# Mutating a nanobody against the phage tail component HK97-gp10

The target is bacteriophage HK97-gp10, a tail component from an uncultured Caudovirales phage.

Target sequence, possibly a single domain: MSAVVEKKKAFTKNQCHNIYVEAYEAGMKAGNEVGVPKFVVGDAIGLSNEIDYTKPTFIMDGLCGFAWVNIKPARGAFVNYLKSRQVGSNGYYGGFEIWVREFGQSVDRKTAFARAFADVLNKYGINASVGSRLD

Starting nanobody, numbered sequentially rather than by an antibody scheme: QVQLVESGGGLVQSGDSLRLSCTASGRLSDLDIVGWYRQAPGKRRELVADIKSSGSTYYADSVKGRFTISRDNTKDTVYLQMNSLKPEDTAVYYCNAIDERLKKEYWGKGTQVTVSS

Predicted complex (target, then binder):
């Protein structure tokens, strides 16, 4: 009995869209759920203890830094889909990179986004890894 | 050591336009992505628009059709043209840039935009 050669099925545009939406939603959920201290600093309203949110406020969201997802190889249906949506770019050191633009400066939230995003991609056989760096 | 300096914020009425400028202290052409975030009171900073060195642009759904980002490398400046402003656009607007080769991210100090009804 000959071995069955499985044809590698390219993802359709709709499948890529669904994978991307799932990965993005997982990333947002993970980033939002990170338990980091949050402090709101701002001006008081008159003599009250209430913050005047019509003036600038500062939210401290843990350590500052950035994160990205790296997809290797930088080709295939999903990467072509990302390029068509103008998401990400070719990495200078290989792979296709998506920089996490969400969550302001919070490295912990950005890394959680990137990890959850990458985990969904890997579930669909798209080879993805995470990078992060403190400011 | 790139510094980003925003200008052009102010108080305007609903329906008005403003143009924000972000000038880089170094060569803008060395930055792979430059863009604008905004932070409304009590909220997290959110991406509004960005422009890649290739000229490719991204816009958040809430600003599509109203905001236009552009890049002038000869002036090391990125612009955000904001038309049909709404009270919901009230925020501090921050310039952001990414150098993907050096793995560095830069932030401006922000400029206030206030839109009254």
């Amino acid at each position: 009995m000959s071995a069955v050669v499985e044809k590698k099925k390219a993802f359709t545009k709709n499948q890529c869209h669904n994978i991307y939406v799932e990965a993005y939603e997982a990333g947002m959920k993970a980033g939002n759920e990170v338990g980091v201290p949050k402090f709101v600093v701002g001006d008081a309203i008159g003599l009250s203890n209430e913050i005047d949110y019509t003036k600038p406020t500062f939210i401290m969201d843990g350590l500052c830094g950035f994160a990205w997802v790296n997809i290797k190889p930088a080709r295939g249906a999903f990467v072509n889909y990302l390029k068509s949506r103008q998401v990400g770019s070719n990495g200078y050191y290989g792979g296709f990179e998506i920089w996490v633009r969400e969550f302001g400066q919070s490295v912990d939230r950005k890394t959680a986004f990137a990890r959850a995003f990458a985990d969904v991609l890997n579930k669909y056989g798209i080879n993805a890894s995470v990078g992060s760096r403190l400011d | 050591q790139v510094q980003l300096v925003e200008s052009g914020g102010g108080l305007v009425q609903s329906g008005d336009s403003l143009r924000l400028s972000c000038t880089a202290s170094g060569r803008l052409s060395d930055l792979d992505i430059v863009g604008w975030y905004r932070q409304a009171p009590g909220k997290r900073r959110e991406l509004v628009a960005d422009i890649k060195s290739s000229g490719s642009t991204y816009y958040a759904d809430s600003v599509k059709g109203r905001f236009t980002i552009s890049r002038d490398n000869t002036k090391d400046t990125v612009y955000l043209q904001m038309n049909s402003l709404k009270p919901e656009d009230t925020a501090v607007y921050y310039c952001n840039a990414i150098d993907e080769r050096l793995k560095k991210e830069y932030w401006g100090k922000g400029t206030q935009v206030t839109v009254s009804s």

Every structure and binding outcome here comes from computation, and none has been measured.

## Candidate 1: position 32

Introducing D to E at position 32, in the binder's CDR1, lowers its predicted affinity. The aspartate packs against target Y92 and hydrogen-bonds to it, whereas the glutamate variant cannot be placed with confidence. The charge is the same, so the extra methylene may carry the carboxylate past its partner. The starting design remains the parent.

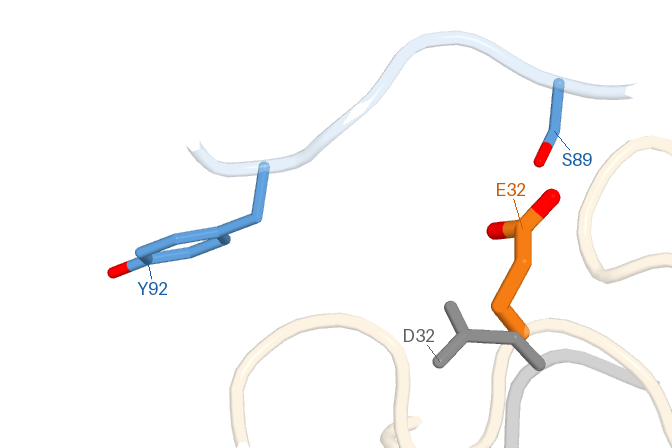
D to E at position 32 near target S89 and Y92, with the old side chain gray, the new one orange and target residues blue. These views use one predicted model apiece and draw its polar contacts as dashes; a bond that most other predictions lack is treated as absent in the text.

## Candidate 2: position 100

With E to Q at position 100, in CDR3, the binder is predicted to bind far more readily. The glutamate hydrogen-bonds to target S89 and lies against Y92 and W99. Glutamine keeps S89 and W99, leaves Y92 and adds a hydrogen bond to target E97. Plausibly, an amide donor suits that acidic neighbor much better than a second carboxylate does.

The pose also shifts: binder Y58 meets target Q86, and binder K104 pairs with target D135, while binder R44 loses its salt bridge to target D61. This becomes the parent.

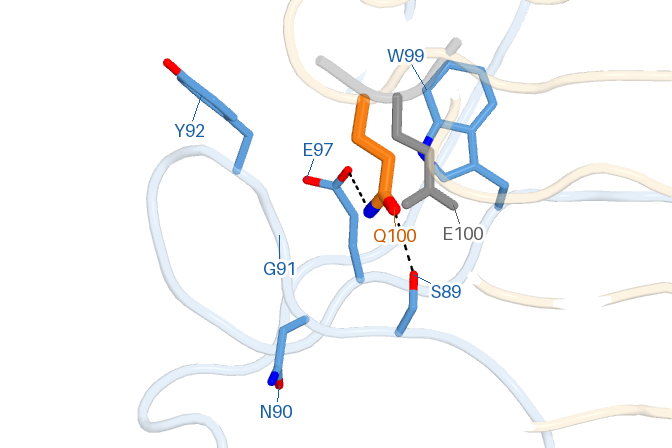
E to Q at position 100, with target S89, N90, G91, Y92, E97 and W99.

## Candidate 3: positions 50 and 98

Combining D to S at position 50 with I to P at position 98 greatly destabilizes the modelled complex. In the parent, D50 of CDR2 forms a salt bridge with target R101, and I98 of CDR3 packs on that arginine and on target W99. Serine removes the charge and proline constrains the backbone. Either could be responsible, and no reliable pose emerges to tell us which.

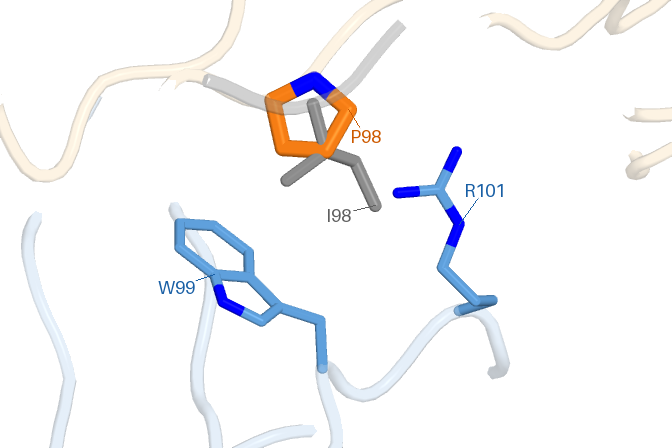
I to P at position 98, beside target W99 and R101.

## Candidate 4: positions 56 and 100

S to E at position 56, together with Q to H at position 100, seems to hurt predicted binding badly. Binder S56, in CDR2, only grazes target Q86, while binder Q100 hydrogen-bonds to target S89 and E97. A rigid imidazole may not reproduce those bonds, but the new acid could also be the problem. The variant's placement is too uncertain to read.

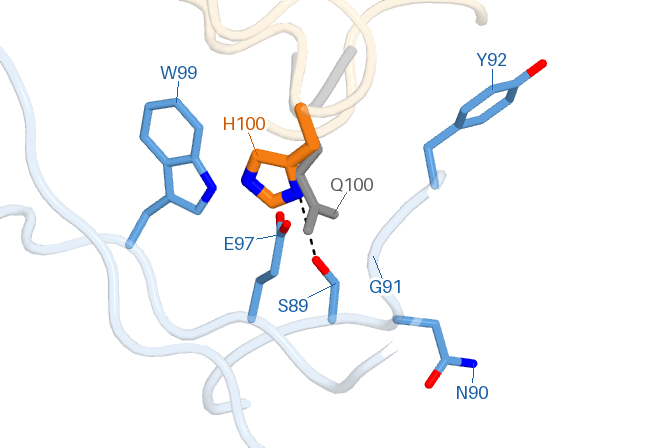
Q to H at position 100, among target S89, N90, G91, Y92, E97 and W99.

## Candidate 5: positions 99 and 102

Introducing D to I at position 99 and L to F at position 102 sharply lowers predicted affinity and leaves no dependable pose. Binder D99 hardly reaches target W99, and binder L102 bonds to target R133 through its backbone. These contacts explain little, though the two side chains might help shape CDR3.

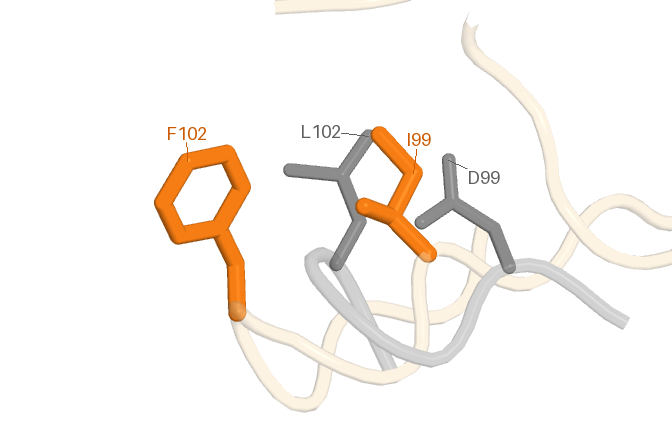
L to F at position 102 and D to I at position 99, with no target residue close enough to draw.

## Candidate 6: position 96

With N to Q at position 96, at the base of CDR3, the binder is expected to bind less readily. The parent's asparagine only brushes target R101, and the longer glutamine hydrogen-bonds to it. Binder E105 also gains contact with target W99, while binder Q100 loses it. The extra bonds evidently do not ensure a better fit, and we keep N96.

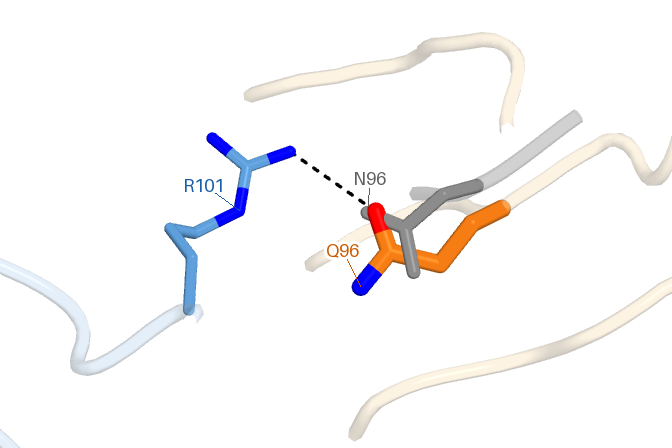
N to Q at position 96, next to target R101.

## Candidate 7: positions 101 and 105

Pairing R to L at position 101 with E to F at position 105, both in CDR3, destabilizes the predicted complex. Leucine keeps the arginine's packing on target Y92 and backbone bond to Y93, and also packs on Y93. Phenylalanine extends the glutamate's contact with target F66 to G65 and D135.

The pose shifts, however, and binder Y58 leaves target Q86 while binder I98 leaves target R101. The added hydrophobic contact may come at the expense of the fit elsewhere, though neither mutation can be singled out.

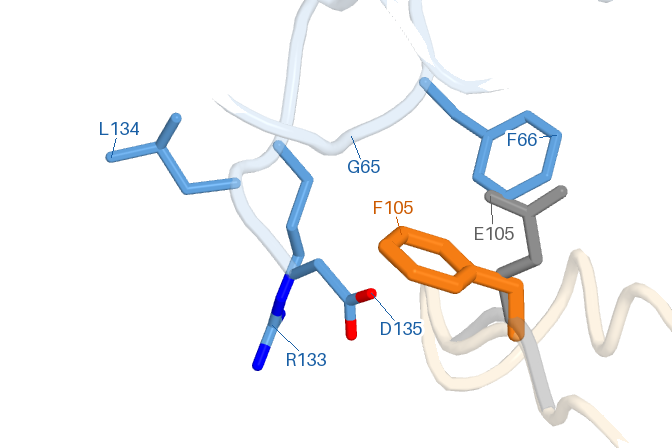
E to F at position 105, with the old binder laid onto the new pose, near target G65, F66, R133, L134 and D135.

## Candidate 8: positions 58 and 101

Y to F at position 58 plus R to Y at position 101 looks very damaging to predicted binding. In CDR2, binder Y58 rests on target Q86, but phenylalanine holds no steady contact. Tyrosine at 101 preserves the arginine's contacts with target Y92 and Y93. The visible loss is at 58, although removing the positive charge at 101 could matter just as much.

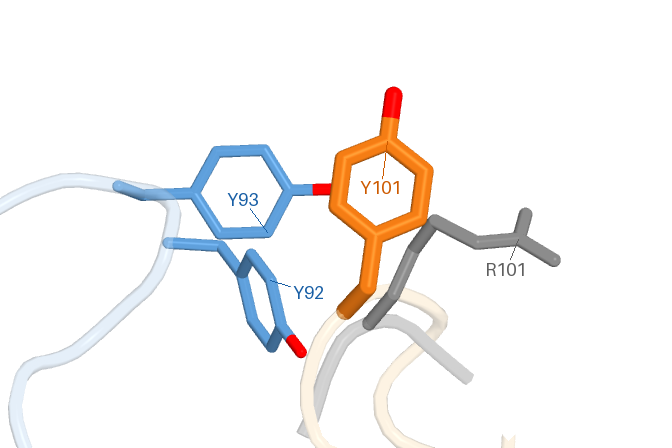
R to Y at position 101, beside target Y92 and Y93.

## Candidate 9: position 58

Introducing Y to N at position 58 greatly lowers the computed affinity. Asparagine still packs on target Q86, and binder K52 gains target S89, but binder L47 loses target R101. That seems a small rearrangement for so large a drop. Given the previous candidate, this site may want both the ring and the hydroxyl of tyrosine.

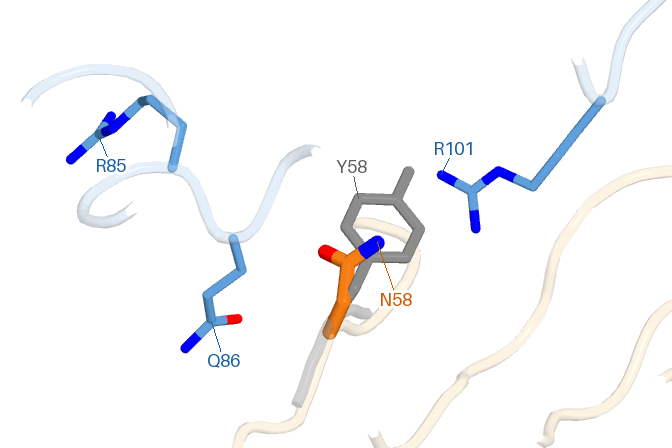
Y to N at position 58, with target R85, Q86 and R101.

## Candidate 10: positions 57 and 103

Carrying T to R at position 57 and K to R at position 103, the binder is predicted to bind more readily. Position 57, in CDR2, only skims target Q86 with either side chain. At 103, in CDR3, arginine keeps the lysine's salt bridge to target E97 and its packing on W68, Y93 and W99, but drops a backbone bond to R133. Binder Q100 turns from target E97 and W99 toward G91 and the Y92 backbone.

A flat guanidinium should suit an aromatic site with an acid alongside, but the gain belongs to the pair. Both mutations go into the new parent.

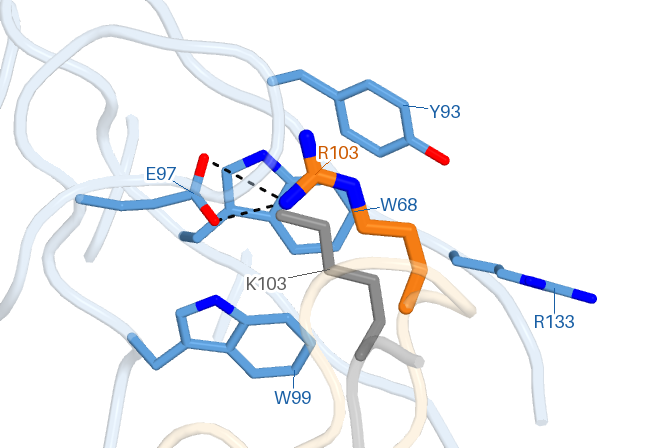
K to R at position 103, among target W68, Y93, E97, W99 and R133.

## Candidate 11: position 100

The mutation Q to R at position 100 destabilizes the modelled complex. Arginine trades the glutamine's contacts with target S89, G91 and the Y92 backbone for a bond to the N90 backbone, packing on Y92 and W99, and a salt bridge with E97.

Locally that looks attractive, but binder L102, R103 and K104 lose contacts with target R133, Y93 and D135, respectively. In this parent, the larger side chain may be accommodated at a cost to the rest of the loop.

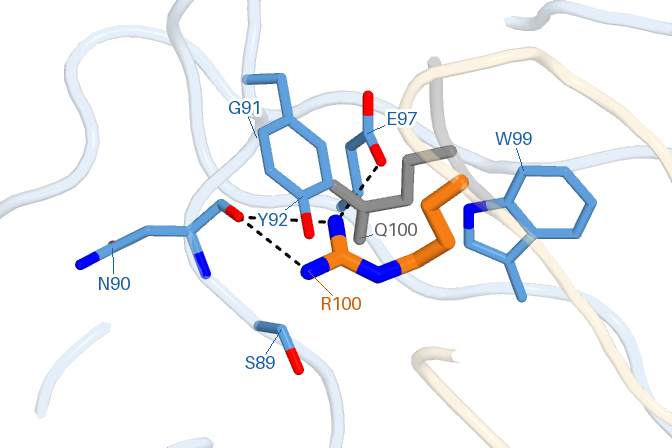
Q to R at position 100, with target S89, N90, G91, Y92, E97 and W99.

## Candidate 12: positions 57 and 105

R to N at position 57 with E to L at position 105 appears to weaken predicted binding severely, and no convincing pose results. Binder R57 is marginal to target Q86, while binder E105 lies on target F66. This is another unfavorable pair with a hydrophobic residue at 105, which hints that the carboxylate matters without isolating it.

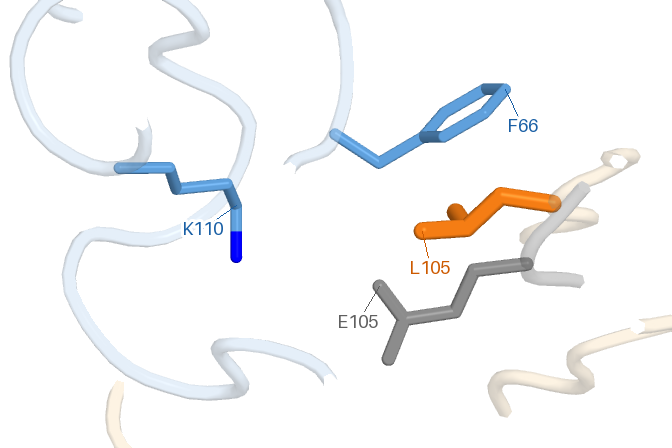
E to L at position 105, near target F66 and K110.

## Candidate 13: positions 101 and 102

Introducing R to Y at position 101 and L to T at position 102 cuts predicted affinity steeply. In the parent these residues engage target Y92, Y93 and R133, partly through backbone bonds, and the variant has no trustworthy pose. A β-branched threonine might distort that backbone, but tyrosine at 101 also featured in the drop for candidate 8.

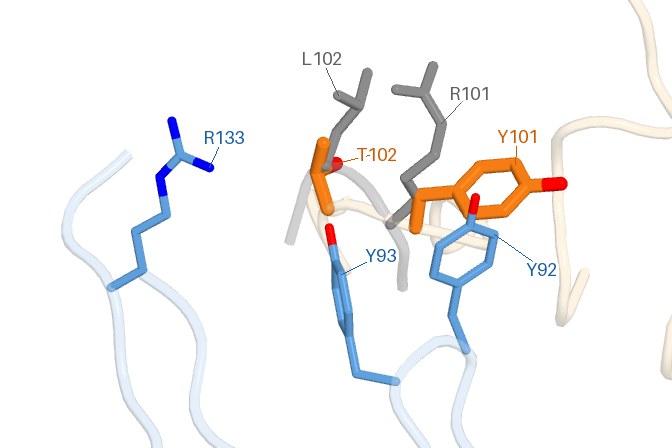
R to Y at position 101 and L to T at position 102, laid onto the parent's pose, with target Y92, Y93 and R133.

## Candidate 14: position 98

With I to V at position 98, the binder is expected to bind far less readily. Isoleucine spans target W99 and R101, whereas valine reaches only W99. Binder Q100 also loses target G91, and binder L102 its bond to target R133, although binder R103 now packs there. With glutamine at 100, the missing methyl group may be enough to unsettle the loop.

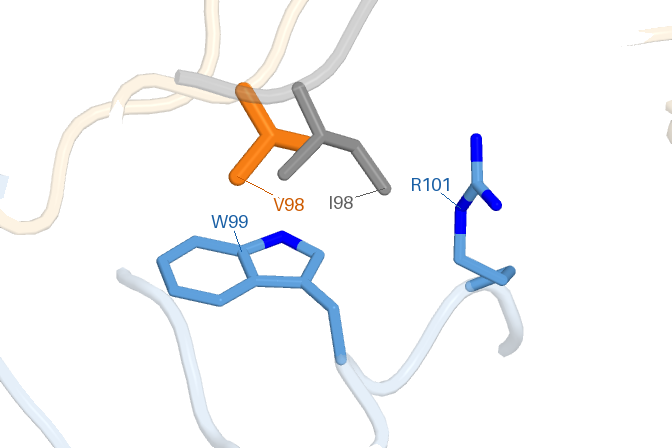
I to V at position 98, beside target W99 and R101.

## Candidate 15: positions 98 and 100

Combining I to A at position 98 with Q to R at position 100 stabilizes the predicted complex. Alanine keeps target W99 and gives up target R101. Arginine replaces the glutamine's contacts just as in candidate 11, engaging target N90, Y92, E97 and W99. Binder D32 returns to target Y92, and binder I33 now packs on target W99.

Candidate 11 differs only in having isoleucine at 98, so alanine is what turns the arginine variant into a gain. Smallness alone seems insufficient, since valine fares badly alongside Q100. More likely the positions are coupled, with alanine making room for R100 and I33 to settle on the tryptophan. Both mutations are kept.

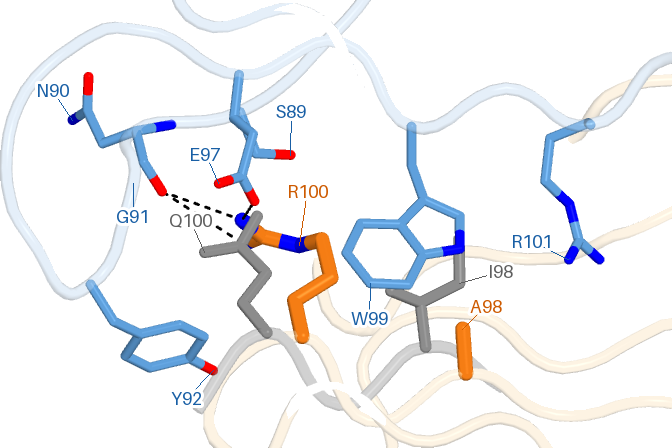
I to A at position 98 and Q to R at position 100, with target S89, N90, G91, Y92, E97, W99 and R101.

## What this target wants

Candidate 15 is the best design overall, with a confidently modelled interface and much stronger predicted binding than the start. It differs from the start by R57, A98, R100 and R103.

Final sequence: QVQLVESGGGLVQSGDSLRLSCTASGRLSDLDIVGWYRQAPGKRRELVADIKSSGSRYYADSVKGRFTISRDNTKDTVYLQMNSLKPEDTAVYYCNAADRRLRKEYWGKGTQVTVSS

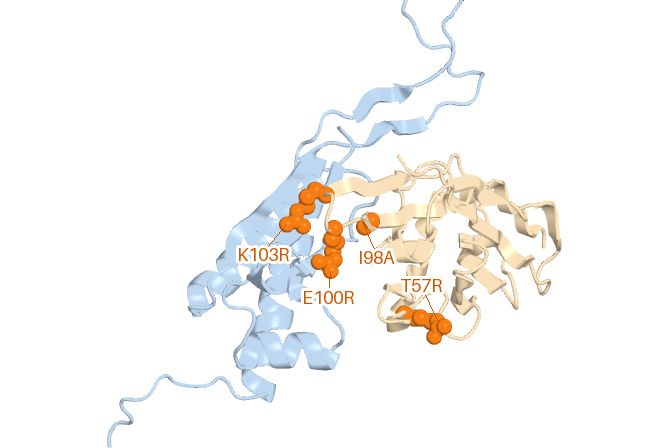
The whole final complex, with the target pale blue, the binder pale orange and side chains that differ from the start as orange spheres.

The predictions favor a CDR3 that covers the target's aromatic W68, Y92 and W99 while complementing its acidic E97. That means arginine at binder 103, introduced alongside R57, and a hydrogen-bond donor rather than an acid at 100. Glutamine serves there with isoleucine at 98, and arginine does better provided 98 is alanine.

Target R101 is the other hub, held by binder D50 and E105 through salt bridges, N96 through a hydrogen bond, and I33 and Y37 through packing. At the edges, binder D32 meets target Y92, K52 and S56 bond to target Q86, and framework R45 and W107 lie against target G104.

The models disfavor lengthening binder D32 or N96, replacing Y58, and valine at 98 alongside Q100. Hydrophobic or aromatic swaps at 99, 101, 102 and 105 also fare poorly, though only paired mutations test them. Above all, the predictions favor side chains that fit with their neighbors, since an added contact can cost others along the loop.